Engineer: What surface does this minibinder cover on its target, the transposon-transfer assisting protein from Clostridia?

Analyst: A mostly helical patch and its neighbouring loops, with a mix of nonpolar and charged side chains. Nothing here comes from an assay; structures and effects on binding alike are a model's predictions.

Engineer: The target sequence is: MKVIPFEQDEYIVMAMFEAENRQATMQQIEEILPFIQDDTELVRIVTGTIEKMKRMPDAQFAQLDLEPYRKEDGDE

The starting binder, 73 residues long, is: PSPEERFERELRRYLESGEFRRFAELVRAAVEAGDGAGAVQVFREFSAIRPQFQKVFLKVVLREVRAHRRRQQ

A model of the two together, with the target as the first chain:
């Protein structure tokens, strides 16, 4: 599977919680789930992001272009 | 009052504050300009200042992005 289609909301979630790699990013995103359970719209966005990340190889995730959703200063 | 009740009171005060209004204005401006990186930056900066409200900031950003996308269709 060369490309998994993420929605814009899902790219933003990944950029907000971006860490060193796929598993670290996914772990940070998973940690917000208990806090959003009362908002079904957010749950769908966040769980959809996690499910898609689980289905992709680490190398494919590393190739994702999150730069449009990431500020240069945040790389420090 | 319970920790949950204290959090809810703090959140209500915060939602009425100028700081939160500034957050919302910055997010909306970034989203309308197509500046996703800017919206993410605003989220991360305010989440660093108010980590207890990270969920609230997330909700605002995602709702603005979805509303903007619907307007472009």
């Amino acid at each position: 599977m060369k490309v998994i289609p993420f929605e814009q909301d899902e790219y933003i979630v990944m950029a907000m919680f971006e860490a060193e790699n796929r598993q670290a990013t996914m772990q940070q995103i998973e940690e917000i789930l208990p806090f959003i359970q009362d908002d079904t719209e957010l749950v769908r966005i966040v769980t959809g992001t996690i499910e898609k990340m689980k289905r992709m190889p680490d190398a494919q995730f590393a190739q994702l272009d999150l730069e449009p959703y990431r500020k240069e200063d945040g790389d420090e | 009052p319970s920790p949950e009740e204290r959090f809810e009171r703090e959140l209500r005060r915060y939602l009425e504050s100028g700081e939160f209004r500034r957050f919302a204005e910055l997010v909306r401006a970034a989203v309308e300009a197509g500046d996703g990186a800017g919206a993410v930056q605003v989220f991360r900066e305010f989440s660093a200042i108010r980590p207890q409200f990270q969920k609230v900031f997330l909700k605002v950003v995602l709702r603005e992005v979805r509303a903007h996308r619907r307007r472009q269709q």

That design is our baseline. How does the binder change Lys59Arg, in helix 4, compare?

Analyst: The starting design has no reliable placement on the target, so the contacts of Lys59 are unknown. The candidate is about as good a predicted binder, and the baseline stays. Arginine keeps the positive charge, and the placement remains uncertain.

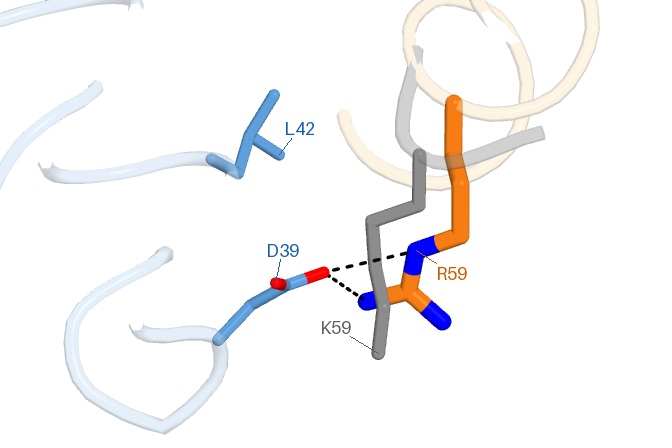
Lys59Arg is shown near target Asp39 and Leu42, with the old side chain gray, the new one orange and target residues blue. Throughout, dashed lines are the polar contacts of just the one model drawn; only those that persist from model to model count as bonds in the text.

Engineer: What about Phe43Ile, in helix 3?

Analyst: What Phe43 touches is also unknown. This is a poorer predicted binder, so phenylalanine stays. Isoleucine is smaller and less suited to a helix, but with neither design placed reliably, contacts cannot explain the result.

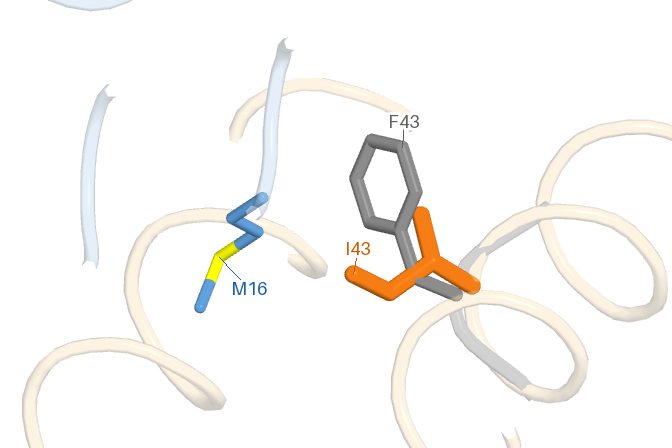
Phe43Ile is shown near target Met16, with the old binder laid onto the new pose.

Engineer: And Val61Arg + Leu62Arg, in helix 4?

Analyst: Neither old residue can be assigned a partner. The pair makes a poorer predicted binder and is dropped. The pose is still unresolved, though putting charges in place of two nonpolar side chains may disturb packing.

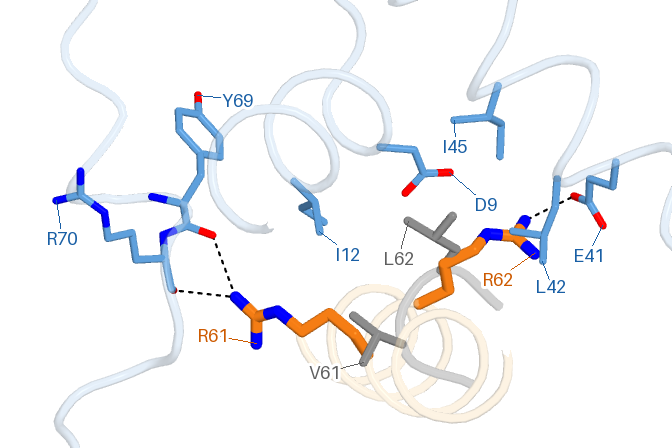
Val61Arg + Leu62Arg is shown with target residues including Ile12, Leu42 and Ile45.

Engineer: How does Gln41Glu, in helix 3, fare?

Analyst: The contacts of Gln41 are uncertain too. The candidate is neither a better nor a poorer predicted binder, so glutamine remains. Adding a negative charge at similar size does not settle the pose.

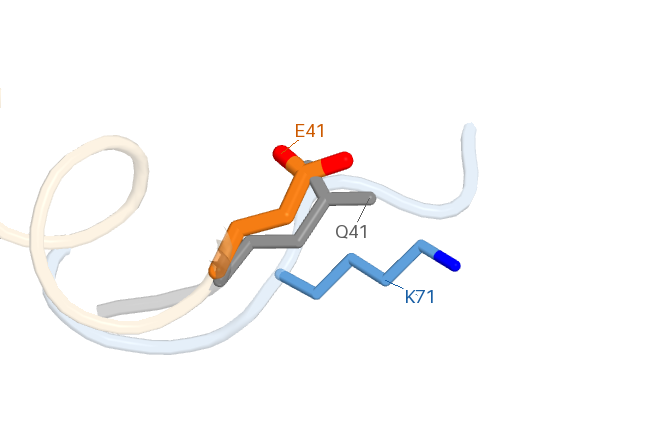
Gln41Glu is shown beside target Lys71.

Engineer: What does Gly36Tyr do in the same helix?

Analyst: Gly36 has no side chain and no known partner. This candidate is a better predicted binder and becomes the baseline. The binder now has a defined pose, with Tyr36 against target Tyr69. The ring probably supplies packing surface, and replacing flexible glycine may also steady the helix.

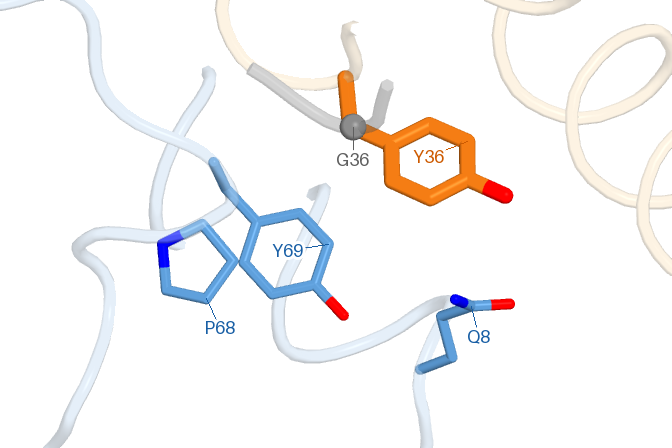
Gly36Tyr is shown with target Gln8, Pro68 and Tyr69.

Engineer: From there, what about Tyr36Ile + Lys59Arg?

Analyst: Tyr36 rests on target Tyr69, while Lys59 touches target Leu42 and Asp39, forming a salt bridge with the latter. The result is a better predicted binder, and both changes carry forward. Ile36 meets target Ile12 as well as Tyr69, and Arg59 keeps the salt bridge and the Leu42 contact. A branched aliphatic side chain may fit that nonpolar spot more snugly. Lys59Arg alone makes little difference in the starting design, but neither change is isolated on this baseline.

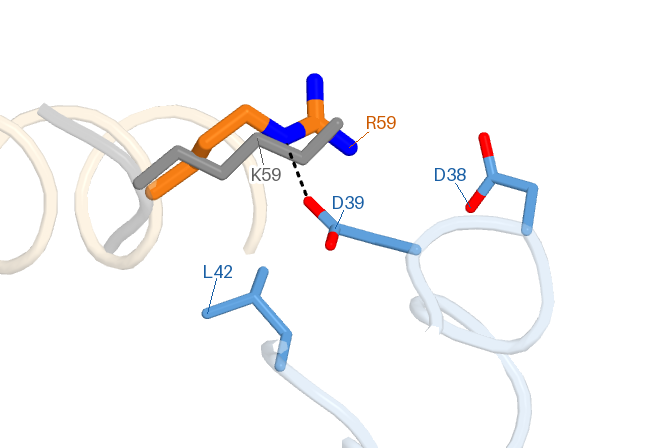
Lys59Arg is shown with target Asp38, Asp39 and Leu42.

Engineer: What happens with Arg44Phe, in the binder's helix 3?

Analyst: Arg44 hydrogen-bonds to the backbone of target Ala15, Met16 and Glu18, and lies against Met16. The candidate is a far poorer predicted binder and is set aside. It no longer has a dependable pose. Arginine probably anchors the binder on backbone carbonyls exposed where a target helix ends, and a phenyl ring cannot donate those hydrogen bonds.

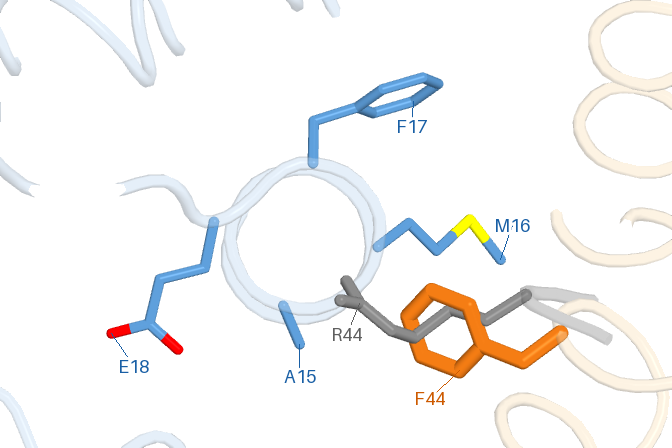
Arg44Phe is shown with target Ala15, Met16, Phe17 and Glu18.

Engineer: And Gln54Ser + Val65Lys, along helix 4?

Analyst: Gln54 leans on target Phe17 and Ile32, and Val65 on target Ile12. Together the changes give a much poorer predicted binder, so the baseline holds. The placement becomes uncertain. Serine may be too short to reach, and lysine brings charge to a nonpolar contact; either or both could be responsible.

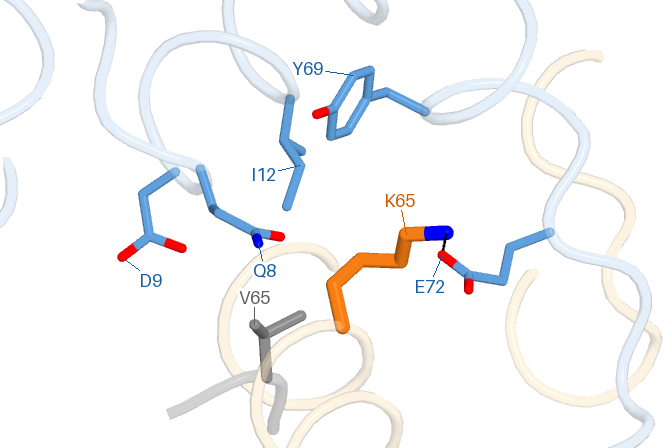
Val65Lys is shown with target residues including Gln8, Asp9 and Ile12.

Engineer: How about Lys55Phe, also in helix 4?

Analyst: Lys55 lies along target Ile32 and Phe35 and hydrogen-bonds to the Phe35 backbone. This is a far better predicted binder, and it becomes the baseline. Phe55 gives up the hydrogen bond but covers the same residues, whose nonpolar side chains probably suit a ring better than a charged chain. Further along, binder Leu62 gains contact with target Met16, and binder Arg66 meets target Asp9 in a salt bridge, suggesting that the whole helix seats better.

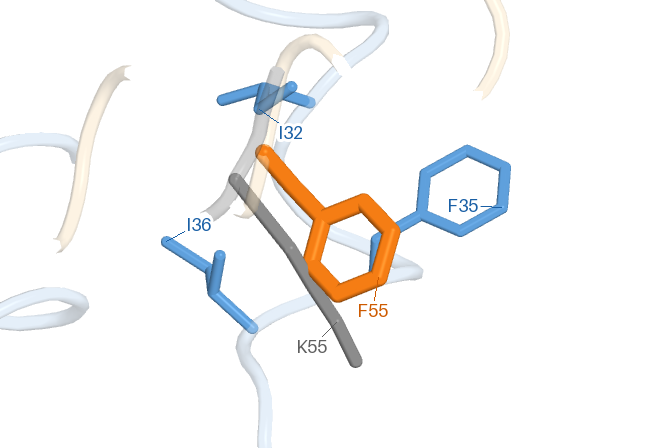
Lys55Phe is shown with target Ile32, Phe35 and Ile36.

Engineer: What does Asp35Thr do, in the loop before helix 3?

Analyst: Asp35 forms a salt bridge with target Lys71. Threonine makes a poorer predicted binder, so aspartate stays. Thr35 has no consistent target contact, and binder Arg66 loses its packing against target Asp9. The missing negative charge may be the cause.

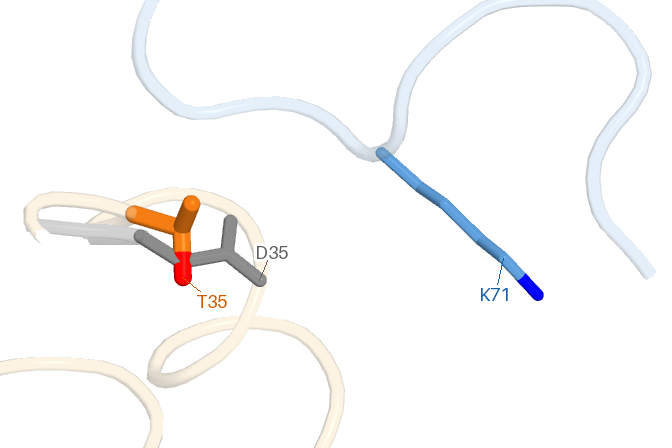
Asp35Thr is shown beside target Lys71.

Engineer: And Arg44Pro + Arg69Pro, in helices 3 and 4?

Analyst: Arg44 holds the target backbone as before, while Arg69 hydrogen-bonds to target Gln8 and pairs with target Asp9. The candidate is a far poorer predicted binder and is not kept. Neither proline holds a target contact. Binder Phe55 and Leu58 pick up target Ile36 and Val13 respectively, but binder Asp35, Ala37 and Gln54 lose target Lys71, Arg70 and Ile32. Besides removing polar contacts, the prolines probably distort their helices.

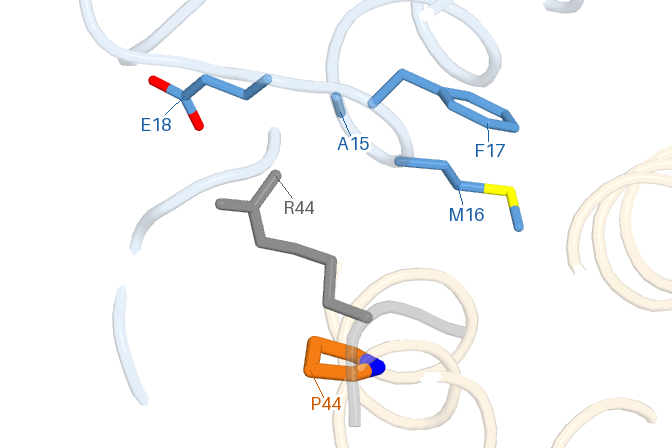
Arg44Pro is shown with target Ala15, Met16, Phe17 and Glu18.

Engineer: What about Pro1Met, at the binder's amino terminus?

Analyst: Pro1 has no lasting contact with the target. The candidate is a comparable predicted binder, leaving the baseline unchanged. Met1 finds no partner either, presumably because this end lies away from the interface.

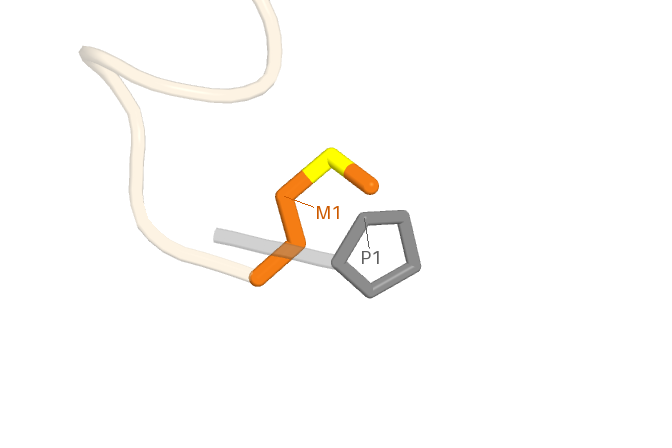
Pro1Met is shown with no target residue close enough to be drawn.

Engineer: How does Ala37Leu + Phe55Ile compare?

Analyst: Ala37, in helix 3, nestles against target Tyr69, Arg70 and Lys71, and Phe55 covers target Ile32 and Phe35. A much poorer predicted binder results, and both changes are dropped. Leu37 reaches only Tyr69, while Ile55 keeps both partners and adds target Ile36. Binder Asp35 and Gln41 lose target Lys71, and binder Gln54 loses target Ile32. Leucine may push the target loop away, though losing the aromatic ring could matter too.

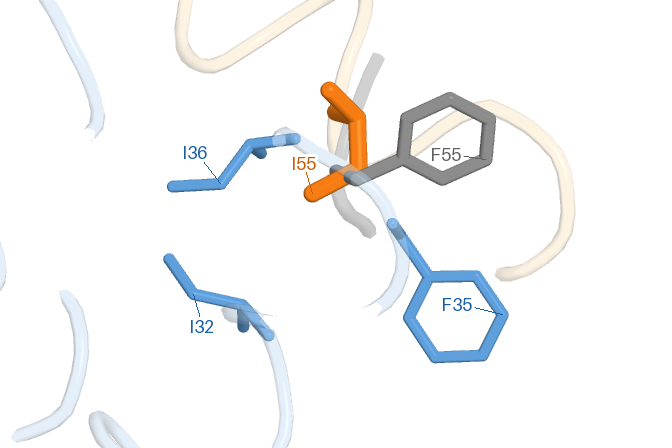
Phe55Ile is shown with target Ile32, Phe35 and Ile36.

Engineer: And Gly38Gln + Val40Trp, both in helix 3?

Analyst: Gly38 only grazes target Lys71, and Val40 sits on target Ala15 and Met16. This is a far poorer predicted binder, so the baseline stands. The candidate cannot be placed with confidence. Tryptophan may be too bulky for the space valine fills, but its effect cannot be separated from the glutamine's.

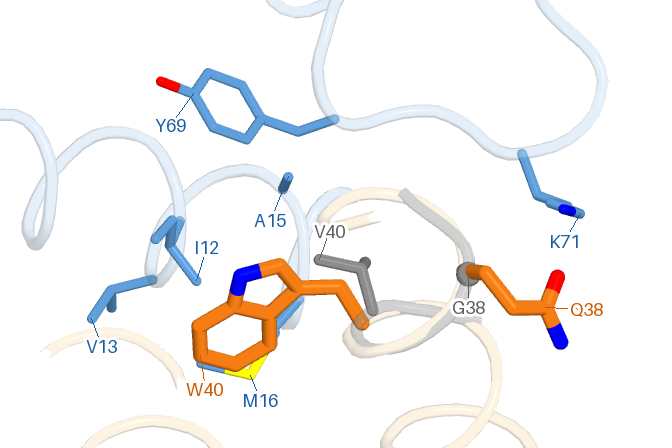
Gly38Gln + Val40Trp is laid onto the earlier design's pose, near target residues including Ala15, Met16 and Lys71.

Engineer: What happens with Val40Leu + Arg44His?

Analyst: Both old residues engage target Ala15 and Met16, Val40 through packing and Arg44 through backbone hydrogen bonds that extend to Glu18. The pair yields a poorer predicted binder and is left behind. Leu40 touches target Met16 and Tyr69, and His44 rests on Met16 without those hydrogen bonds. Binder Phe43, Gln54 and Leu62 lose target Phe17, Ile32 and Met16 respectively. Histidine is probably too short to stand in for arginine, and leucine may shift the helix.

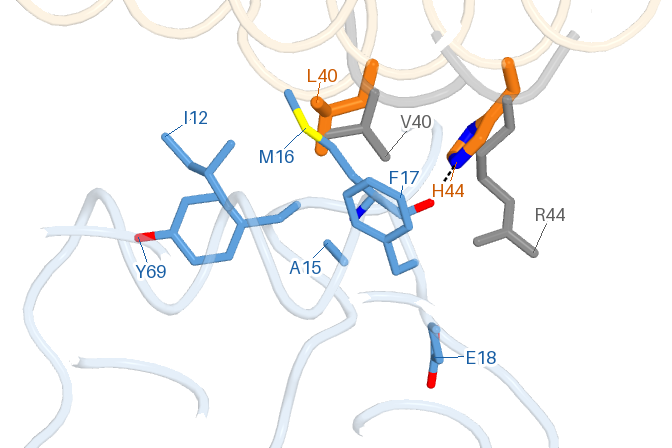
Val40Leu + Arg44His is shown with target residues including Ala15, Met16, Glu18 and Tyr69.

Engineer: How about Asp35Glu, in the binder's loop?

Analyst: Asp35 pairs with target Lys71. The candidate is about as good a predicted binder as the baseline, which stays. Glu35 has no steady partner, and binder Arg66 loses its packing on target Asp9. Threonine loses the same contacts yet fares worse, so contacts do not explain the difference; keeping a negative charge here may matter more than the specific bridge.

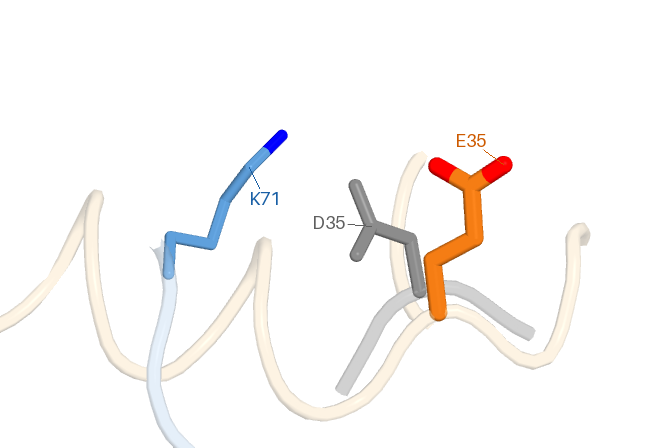
Asp35Glu is shown beside target Lys71.

Engineer: Which design is best overall?

Analyst: The one carrying Gly36Ile + Lys55Phe + Lys59Arg. It is a far better predicted binder than the start, with a confidently modelled interface. Its sequence is: PSPEERFERELRRYLESGEFRRFAELVRAAVEAGDIAGAVQVFREFSAIRPQFQFVFLRVVLREVRAHRRRQQ

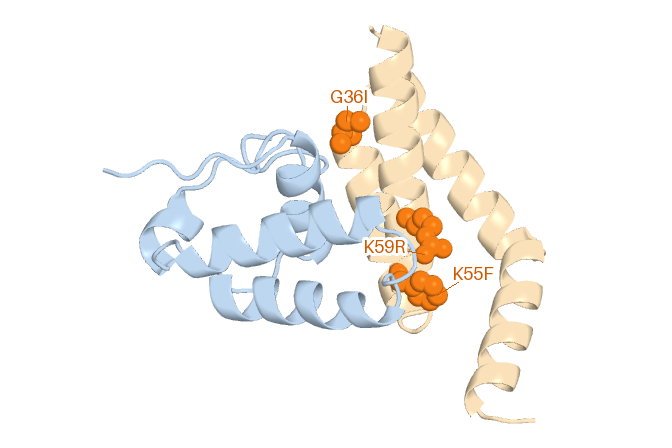
The whole complex is shown with the target pale blue, the binder pale orange and the side chains of Gly36Ile + Lys55Phe + Lys59Arg as orange spheres.

Engineer: So what does this target want from a binder?

Analyst: The predictions favor a nonpolar face on helices 3 and 4. That means an aromatic ring at binder position 55 over target Ile32 and Phe35, and a hydrophobic side chain such as isoleucine at 36 against target Ile12 and Tyr69. Binder Val40, Phe43, Leu58, Val61, Leu62 and Val65 cover the patch around target Ile12, Met16, Phe17 and Leu42, with binder Gln54 alongside.

Around that face, they favor arginine at binder position 44 for the target backbone, and an acidic residue at 35 near target Lys71. Binder Arg59 and Arg63 pair with target Asp39, while binder Arg66 and Arg69 pair with target Asp9, and Arg66 also with target Glu41.

They argue against replacing binder Phe43 or Arg44. With less certainty, since the evidence comes from paired changes, they also disfavor extra bulk at 37, 38 and 40, a shorter side chain at 54, positive charge at 61, 62 and 65, and proline within the interface helices.